User: What is the target?

Expert: It is a bacterial protein containing a DUF2958 domain.

User: Here is the target sequence: MMARYKERGYKMNLMTQELLAKFSKVGRQGNNPDPLVIAKFFNPCGRQTWLATEYDPQERMFFGYVSLFNTEHENEFGYFSLEDLLVLRIKPFGLAIERDLYFDPAPLSVVKKRETIY

And here is the starting minibinder, 86 residues long: MPEKVKVVELPNGVKILFMVSKHKKVYLAVEIGDDVYLFSIPAKSKKKIKKMEKYFEKLVKLLDKLKDEEDIEKVIEKVFKELEEE

Here is the predicted structure of the unmutated complex.
């Protein structure tokens, strides 16, 4: 049986026109060993964090540094879709993945220190 | 990992959540059967967090006495509306 979610208060959009423009301006960072992190998505109930450095609006696909358990061995760069983030629901109350509204873009090395991400 | 979590399950089966995330957001949620009502707000101050916690306690007290889902829904909507207006 699928739960129905009725939300009030502060509305969170994972992607905005402002954020789209930021990703478009920066473009691809494949040859940069310390890429600029433009957005942070996170599990409000846990440690899971997605640090997005690129976004493909055609495919609705991010590229970035993914920290699910925050261990050096398991943290890694990878692709993750906007849809995957949008459909995630965290038990038991079905909370959604959030975007850090106070995130200040910075190189990955700086973000790792600032956020205590290995 | 959130900074603070309180969960209460009432005898009528309603579940209520109060949570403060490390990312400076406070959540108040009520689960009734298949429905979840969620209110959230950025909360940079201890004063705002304390206020949200008082509303959690208010919900626990008000909902504990109700059996009818329609009455429970009305109370949740009233409390969440009050929170939006403050």
């Amino acid at each position: 049986m699928m739960a129905r979610y009725k939300e009030r208060g502060y509305k969170m959009n994972l992607m905005t026109q402002e954020l789209l423009a930021k990703f478009s301006k920066v473009g691809r960072q494949g040859n940069n060993p310390d890429p600029l992190v433009i957005a942070k998505f996170f599990n409000p109930c846990g440690r899971q964090t997605w640090l997005a450095t690129e976004y493909d609006p055609q495919e609705r696909m991010f590229f970035g540094y993914v920290s699910l358990f925050n261990t050096e061995h398991e943290n890694e760069f990878g692709y993750f879709s906007l849809e995957d983030l949008l459909v995630l629901r965290i038990k038991p109350f079905g909370l959604a993945i959030e975007r850090d509204l106070y995130f200040d873009p910075a190189p990955l090395s700086v973000v790792k220190k600032r956020e205590t991400i290995y | 990992m959130p900074e603070k979590v309180k969960v209460v399950e009432l005898p009528n089966g309603v579940k209520i959540l109060f949570m403060v995330s490390k990312h400076k957001k406070v959540y108040l949620a009520v689960e009734i059967g298949d429905d979840v009502y969620l209110f959230s707000i950025p909360a940079k101050s201890k004063k705002k967090i304390k206020k949200m916690e008082k509303y959690f306690e208010k919900l626990v007290k008000l909902l504990d006495k109700l059996k009818d889902e329609e009455d429970i829904e009305k109370v949740i909507e009233k409390v969440f509306k009050e929170l939006e207006e403050e």

Where is the site?

Expert: It comprises the target's strand from Arg4 to Arg8 with its flanking loops, the region from Phe42 to Arg47, and the loop from Pro92 to Tyr102. All structures and effects here come from prediction, with no binding measurements behind them.

User: The starting binder is our template, the best design so far. It has no reliable placement on the target, so its contacts are unknown. Is it predicted to bind worse after Lys25Val, in its third strand?

Expert: No, about the same, so the template stays. Val25 touches target Glu98, apparently to little benefit.

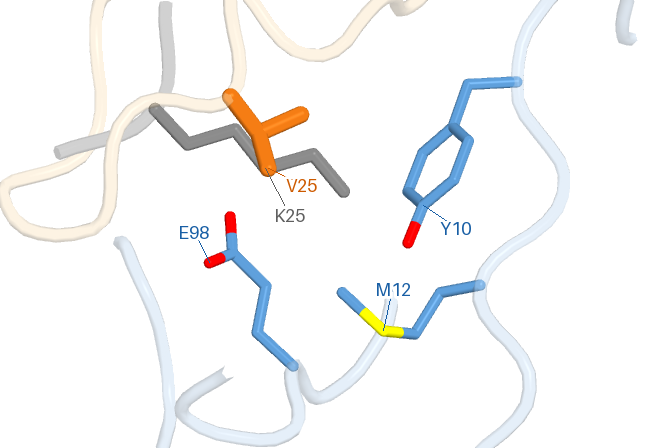
Lys25Val near target Tyr10, Met12 and Glu98, with the old side chain gray, the new one orange and target residues blue. Dashes in these pictures mark polar contacts in a single prediction; the text counts only contacts that most of the models share.

User: Tell me whether Tyr27Arg, in the same strand, gains or loses predicted affinity.

Expert: It loses affinity and is dropped. The mutant has no dependable pose either, so contacts cannot explain the loss.

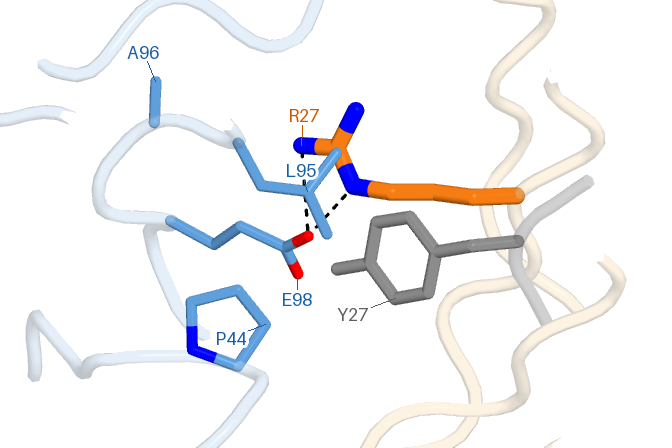
Tyr27Arg with target Pro44, Leu95, Ala96 and Glu98.

User: Which better describes Glu84Gly, in the second helix: stronger or weaker?

Expert: Weaker, by prediction, so it is discarded. Its placement is uncertain, though glycine may loosen the helix.

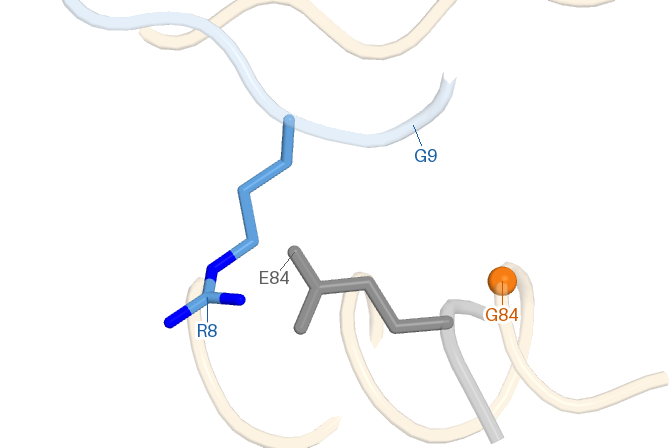
Glu84Gly with target Arg8 and Gly9.

User: If the template acquires Lys81Ile, in that helix, which way would binding move?

Expert: Probably nowhere. Removing this positive charge yields no settled pose, and the template stands.

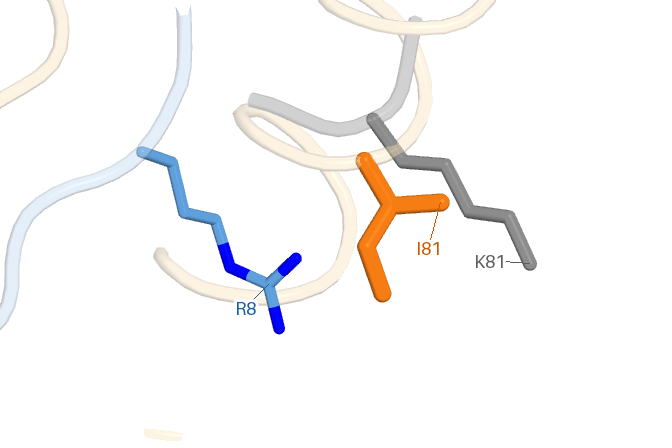
Lys81Ile with target Arg8.

User: Is binding expected to be worse after Ser21Gly, in the second strand?

Expert: No, about the same. The pose remains unresolved, and Ser21 stays.

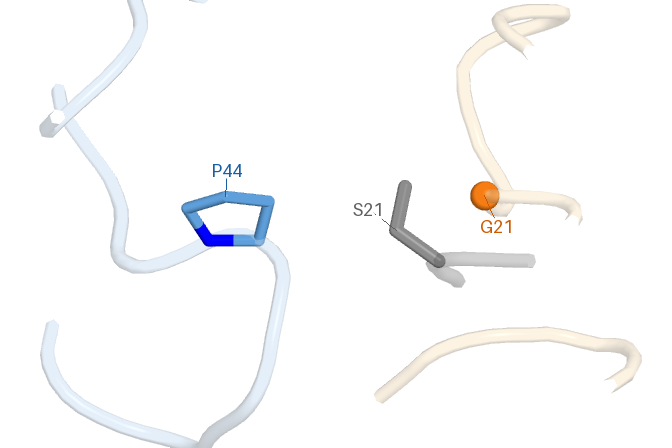
Ser21Gly with target Pro44.

User: Does Asp35Leu, in the fourth strand, gain or lose affinity?

Expert: Neither; predicted affinity is about unchanged. Leu35 lies against target Arg4 and Lys6, but that seems to add little, and it is not kept.

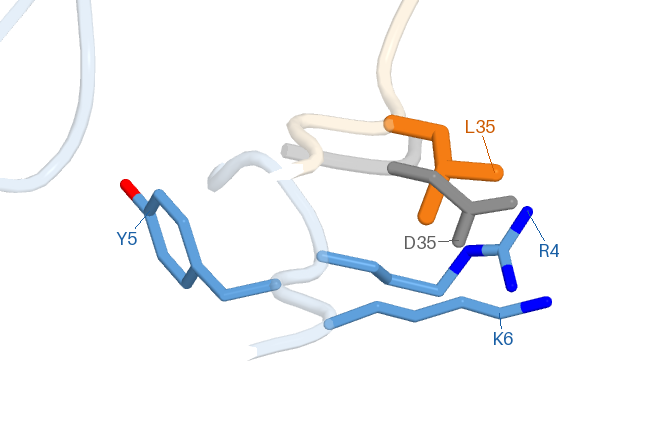
Asp35Leu with target Arg4, Tyr5 and Lys6.

User: Is Met1Gly, at the binder's flexible tip, stronger or weaker?

Expert: Neither; it is predicted to bind equivalently, still without a clear pose. Met1 remains.

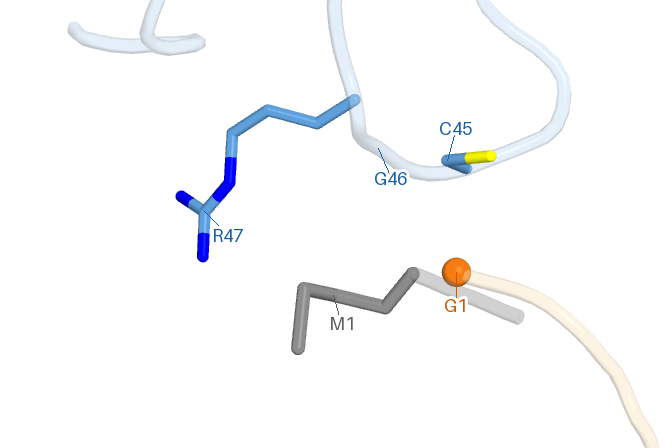
Met1Gly with target Cys45, Gly46 and Arg47.

User: Suppose the template acquires His23Asn/Phe39Leu/Lys81Asp, in a loop, the fourth strand and the second helix. None of the old residues has known contacts. Which way would binding move?

Expert: Sharply upward, most likely, and this mutant becomes the template. Asn23 nestles against target Phe42, Asp100 and Leu101, hydrogen bonding to Glu98 and the backbone of Arg99 and Leu101. Leu39 rests against target Arg8, which forms a salt bridge with Asp81. An amide suits exposed backbone and an acid suits arginine, so these may anchor the binder, but no replacement can be credited alone.

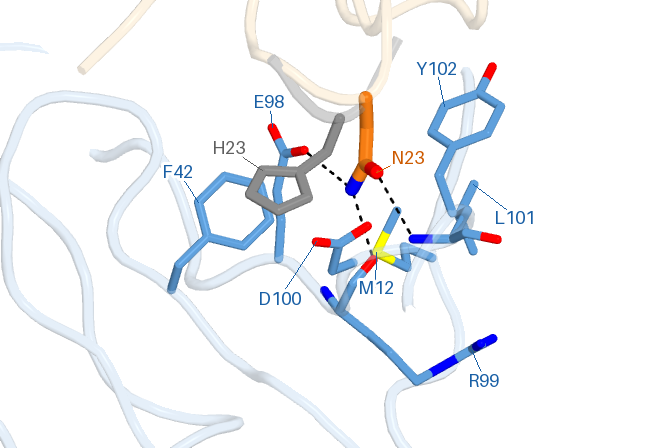
His23Asn, with the old binder laid onto the new pose, near target Phe42 and Glu98 to Tyr102.

User: Met19, in the second strand, contacts target Pro44, Cys45 and Leu95. Is predicted binding worse after Met19Leu?

Expert: No, it is better, and the template takes Leu19. It keeps the Cys45 and Leu95 contacts, while binder Tyr27 now reaches target Pro44 and Glu98, and binder Leu17 reaches Leu95. The shorter leucine may let its neighbors settle closer.

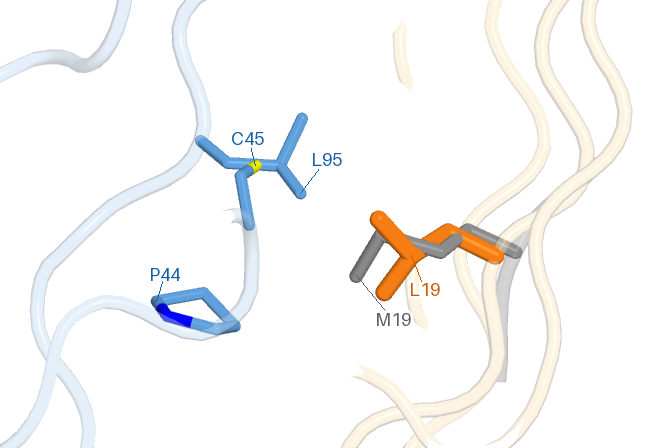
Met19Leu with target Pro44, Cys45 and Leu95.

User: Glu31, in the third strand, leans on target Phe93. Does Glu31Leu gain or lose affinity?

Expert: Neither, in the prediction, so Glu31 stays. Leucine meets the same ring, which glutamate's carbon stem perhaps covers well enough.

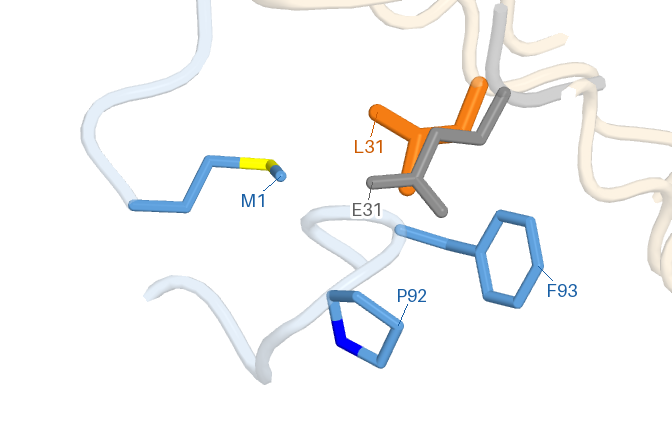
Glu31Leu with target Met1, Pro92 and Phe93.

User: Leu17, in the second strand, sits against target Phe93 and Leu95. Is Leu17Met stronger or weaker?

Expert: Neither; modelled binding is equivalent, and Leu17 is retained. Methionine touches both residues, although binder Tyr27 loses target Pro44. Either hydrophobic side chain seems to serve.

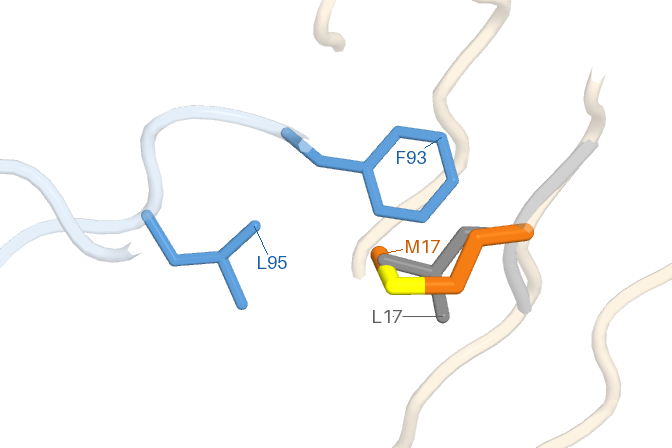
Leu17Met with target Phe93 and Leu95.

User: Tyr27 contacts target Pro44, Leu95 and Glu98, and hydrogen bonds to Glu98. Where would Tyr27Phe move binding?

Expert: Far downward, most likely, so Tyr27 stays. The ring keeps its contacts but the hydrogen bond vanishes, and a new salt bridge from binder Lys25 to Glu98 does not compensate. Since arginine also fared worse, this position probably needs both ring and hydroxyl.

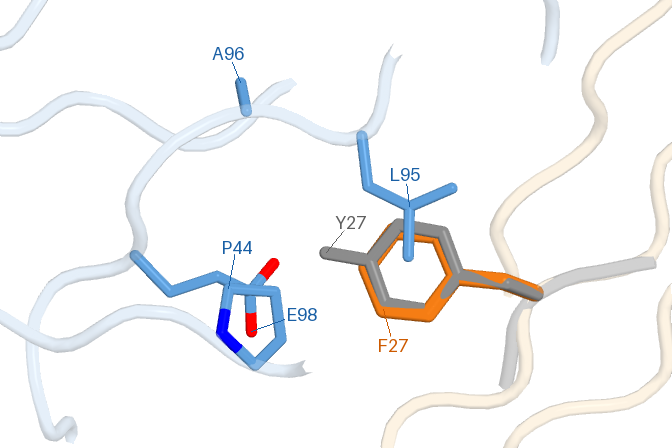
Tyr27Phe with target Pro44, Leu95, Ala96 and Glu98.

User: Leu39 rests against target Arg8. Is predicted binding worse after Leu39Pro?

Expert: Yes, much worse, and it is dropped. Pro39 only grazes Arg8, and binder Glu84 loses its hydrogen bond to the backbone of target Gly9. Proline probably distorts the fourth strand where it pairs with the target's strand.

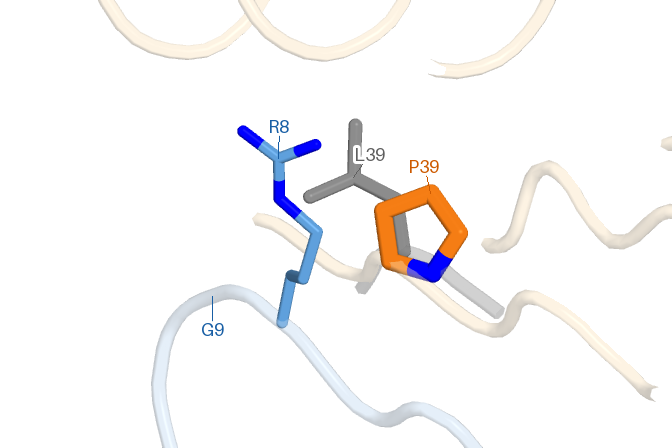
Leu39Pro with target Arg8 and Gly9.

User: Ala29, in the third strand, touches target Phe93. Ser40, in the fourth, pairs backbones with target Arg8 and Tyr10 and also hydrogen bonds to Tyr10's backbone through its side chain. Glu73, in the second helix, brushes target Lys6. Does Ala29Ile/Ser40Asp/Glu73Ala gain or lose affinity?

Expert: It loses a great deal of predicted affinity, so the template is unchanged. Ile29 leaves Phe93 and just skims target Leu95, Asp40 keeps serine's hydrogen bonds, and Ala73 makes no lasting contact. Binder Asp35 gains a salt bridge to Lys6, but binder Leu17 and Leu38 lose Leu95, and binder Val36 loses Phe93. Isoleucine may wedge the hydrophobic surfaces apart, though the three effects cannot be separated.

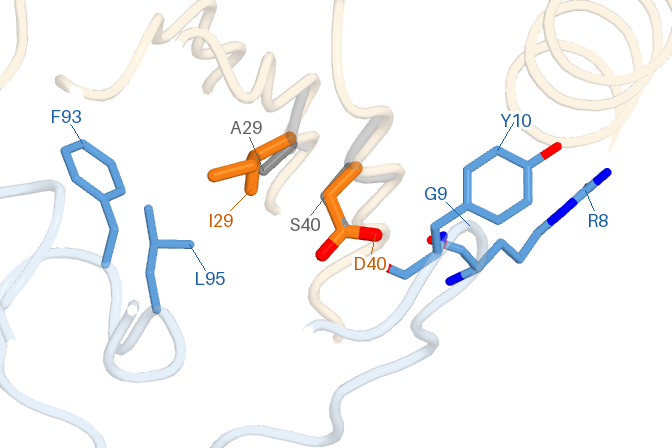
Ser40Asp and Ala29Ile with target Arg8, Gly9, Tyr10, Phe93 and Leu95.

User: Pro42, in the fourth strand, touches target Tyr10. Is Pro42Leu stronger or weaker?

Expert: Stronger, by prediction, and it becomes the template. Leu42 keeps Tyr10 and also reaches target Leu101, probably burying more hydrophobic surface.

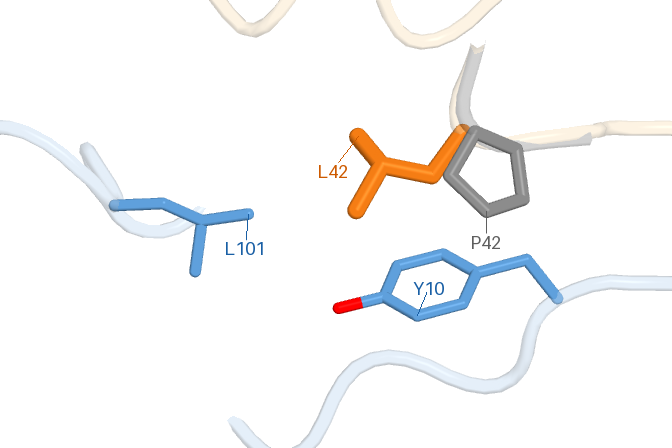
Pro42Leu with target Tyr10 and Leu101.

User: Asp35 forms a salt bridge with target Arg4. Which way would Asp35Lys move binding?

Expert: Probably nowhere, so Asp35 stays. Lys35 hardly meets Arg4, and target Lys6 trades a hydrogen bond with binder Tyr37 for a salt bridge with binder Glu73. Leucine was also neutral here, suggesting that this side chain matters little.

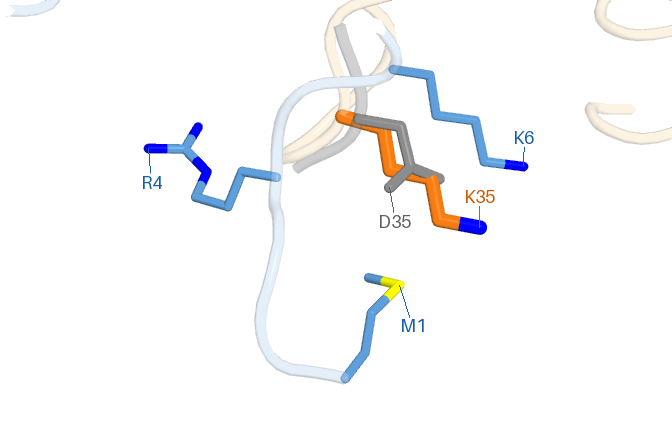
Asp35Lys with target Met1, Arg4 and Lys6.

User: Which design is best overall?

Expert: The one carrying Met19Leu/His23Asn/Phe39Leu/Pro42Leu/Lys81Asp. It has a confidently modelled interface and is predicted to bind far better than the start.

Its sequence is: MPEKVKVVELPNGVKILFLVSKNKKVYLAVEIGDDVYLLSILAKSKKKIKKMEKYFEKLVKLLDKLKDEEDIEKVIEKVFDELEEE

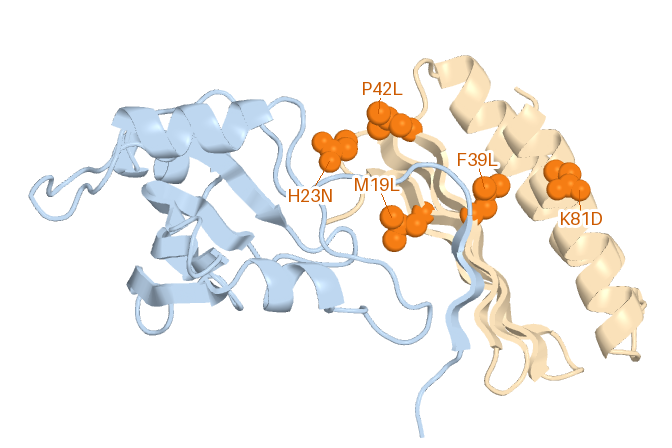
The final complex, with the target pale blue, the binder pale orange and side chains that differ from the start as orange spheres.

User: What does this target want from a binder?

Expert: The predictions favor an intact strand that pairs with the target's backbone from Arg4 to Tyr10, here through binder Asp34, Val36, Leu38 and Ser40. They favor hydrophobic cover for target Cys45, Phe93 and Leu95, with leucine at binder position 19 and leucine or methionine at 17, plus leucine at 42 to span target Tyr10 and Leu101.

Target Glu98 takes hydrogen bonds from binder Ser21, Asn23 and Tyr27, with the clearest evidence for the tyrosine. Target Arg8 sits among binder Leu39, Phe80 and the acidic Glu77, Asp81 and Glu84, though the individual worth of Asn23 and Asp81 is unresolved.

Binder positions 31 and 35 appear tolerant. The predictions argue against replacing Tyr27, proline at 39, glycine at 84 and, less certainly, added bulk at 29.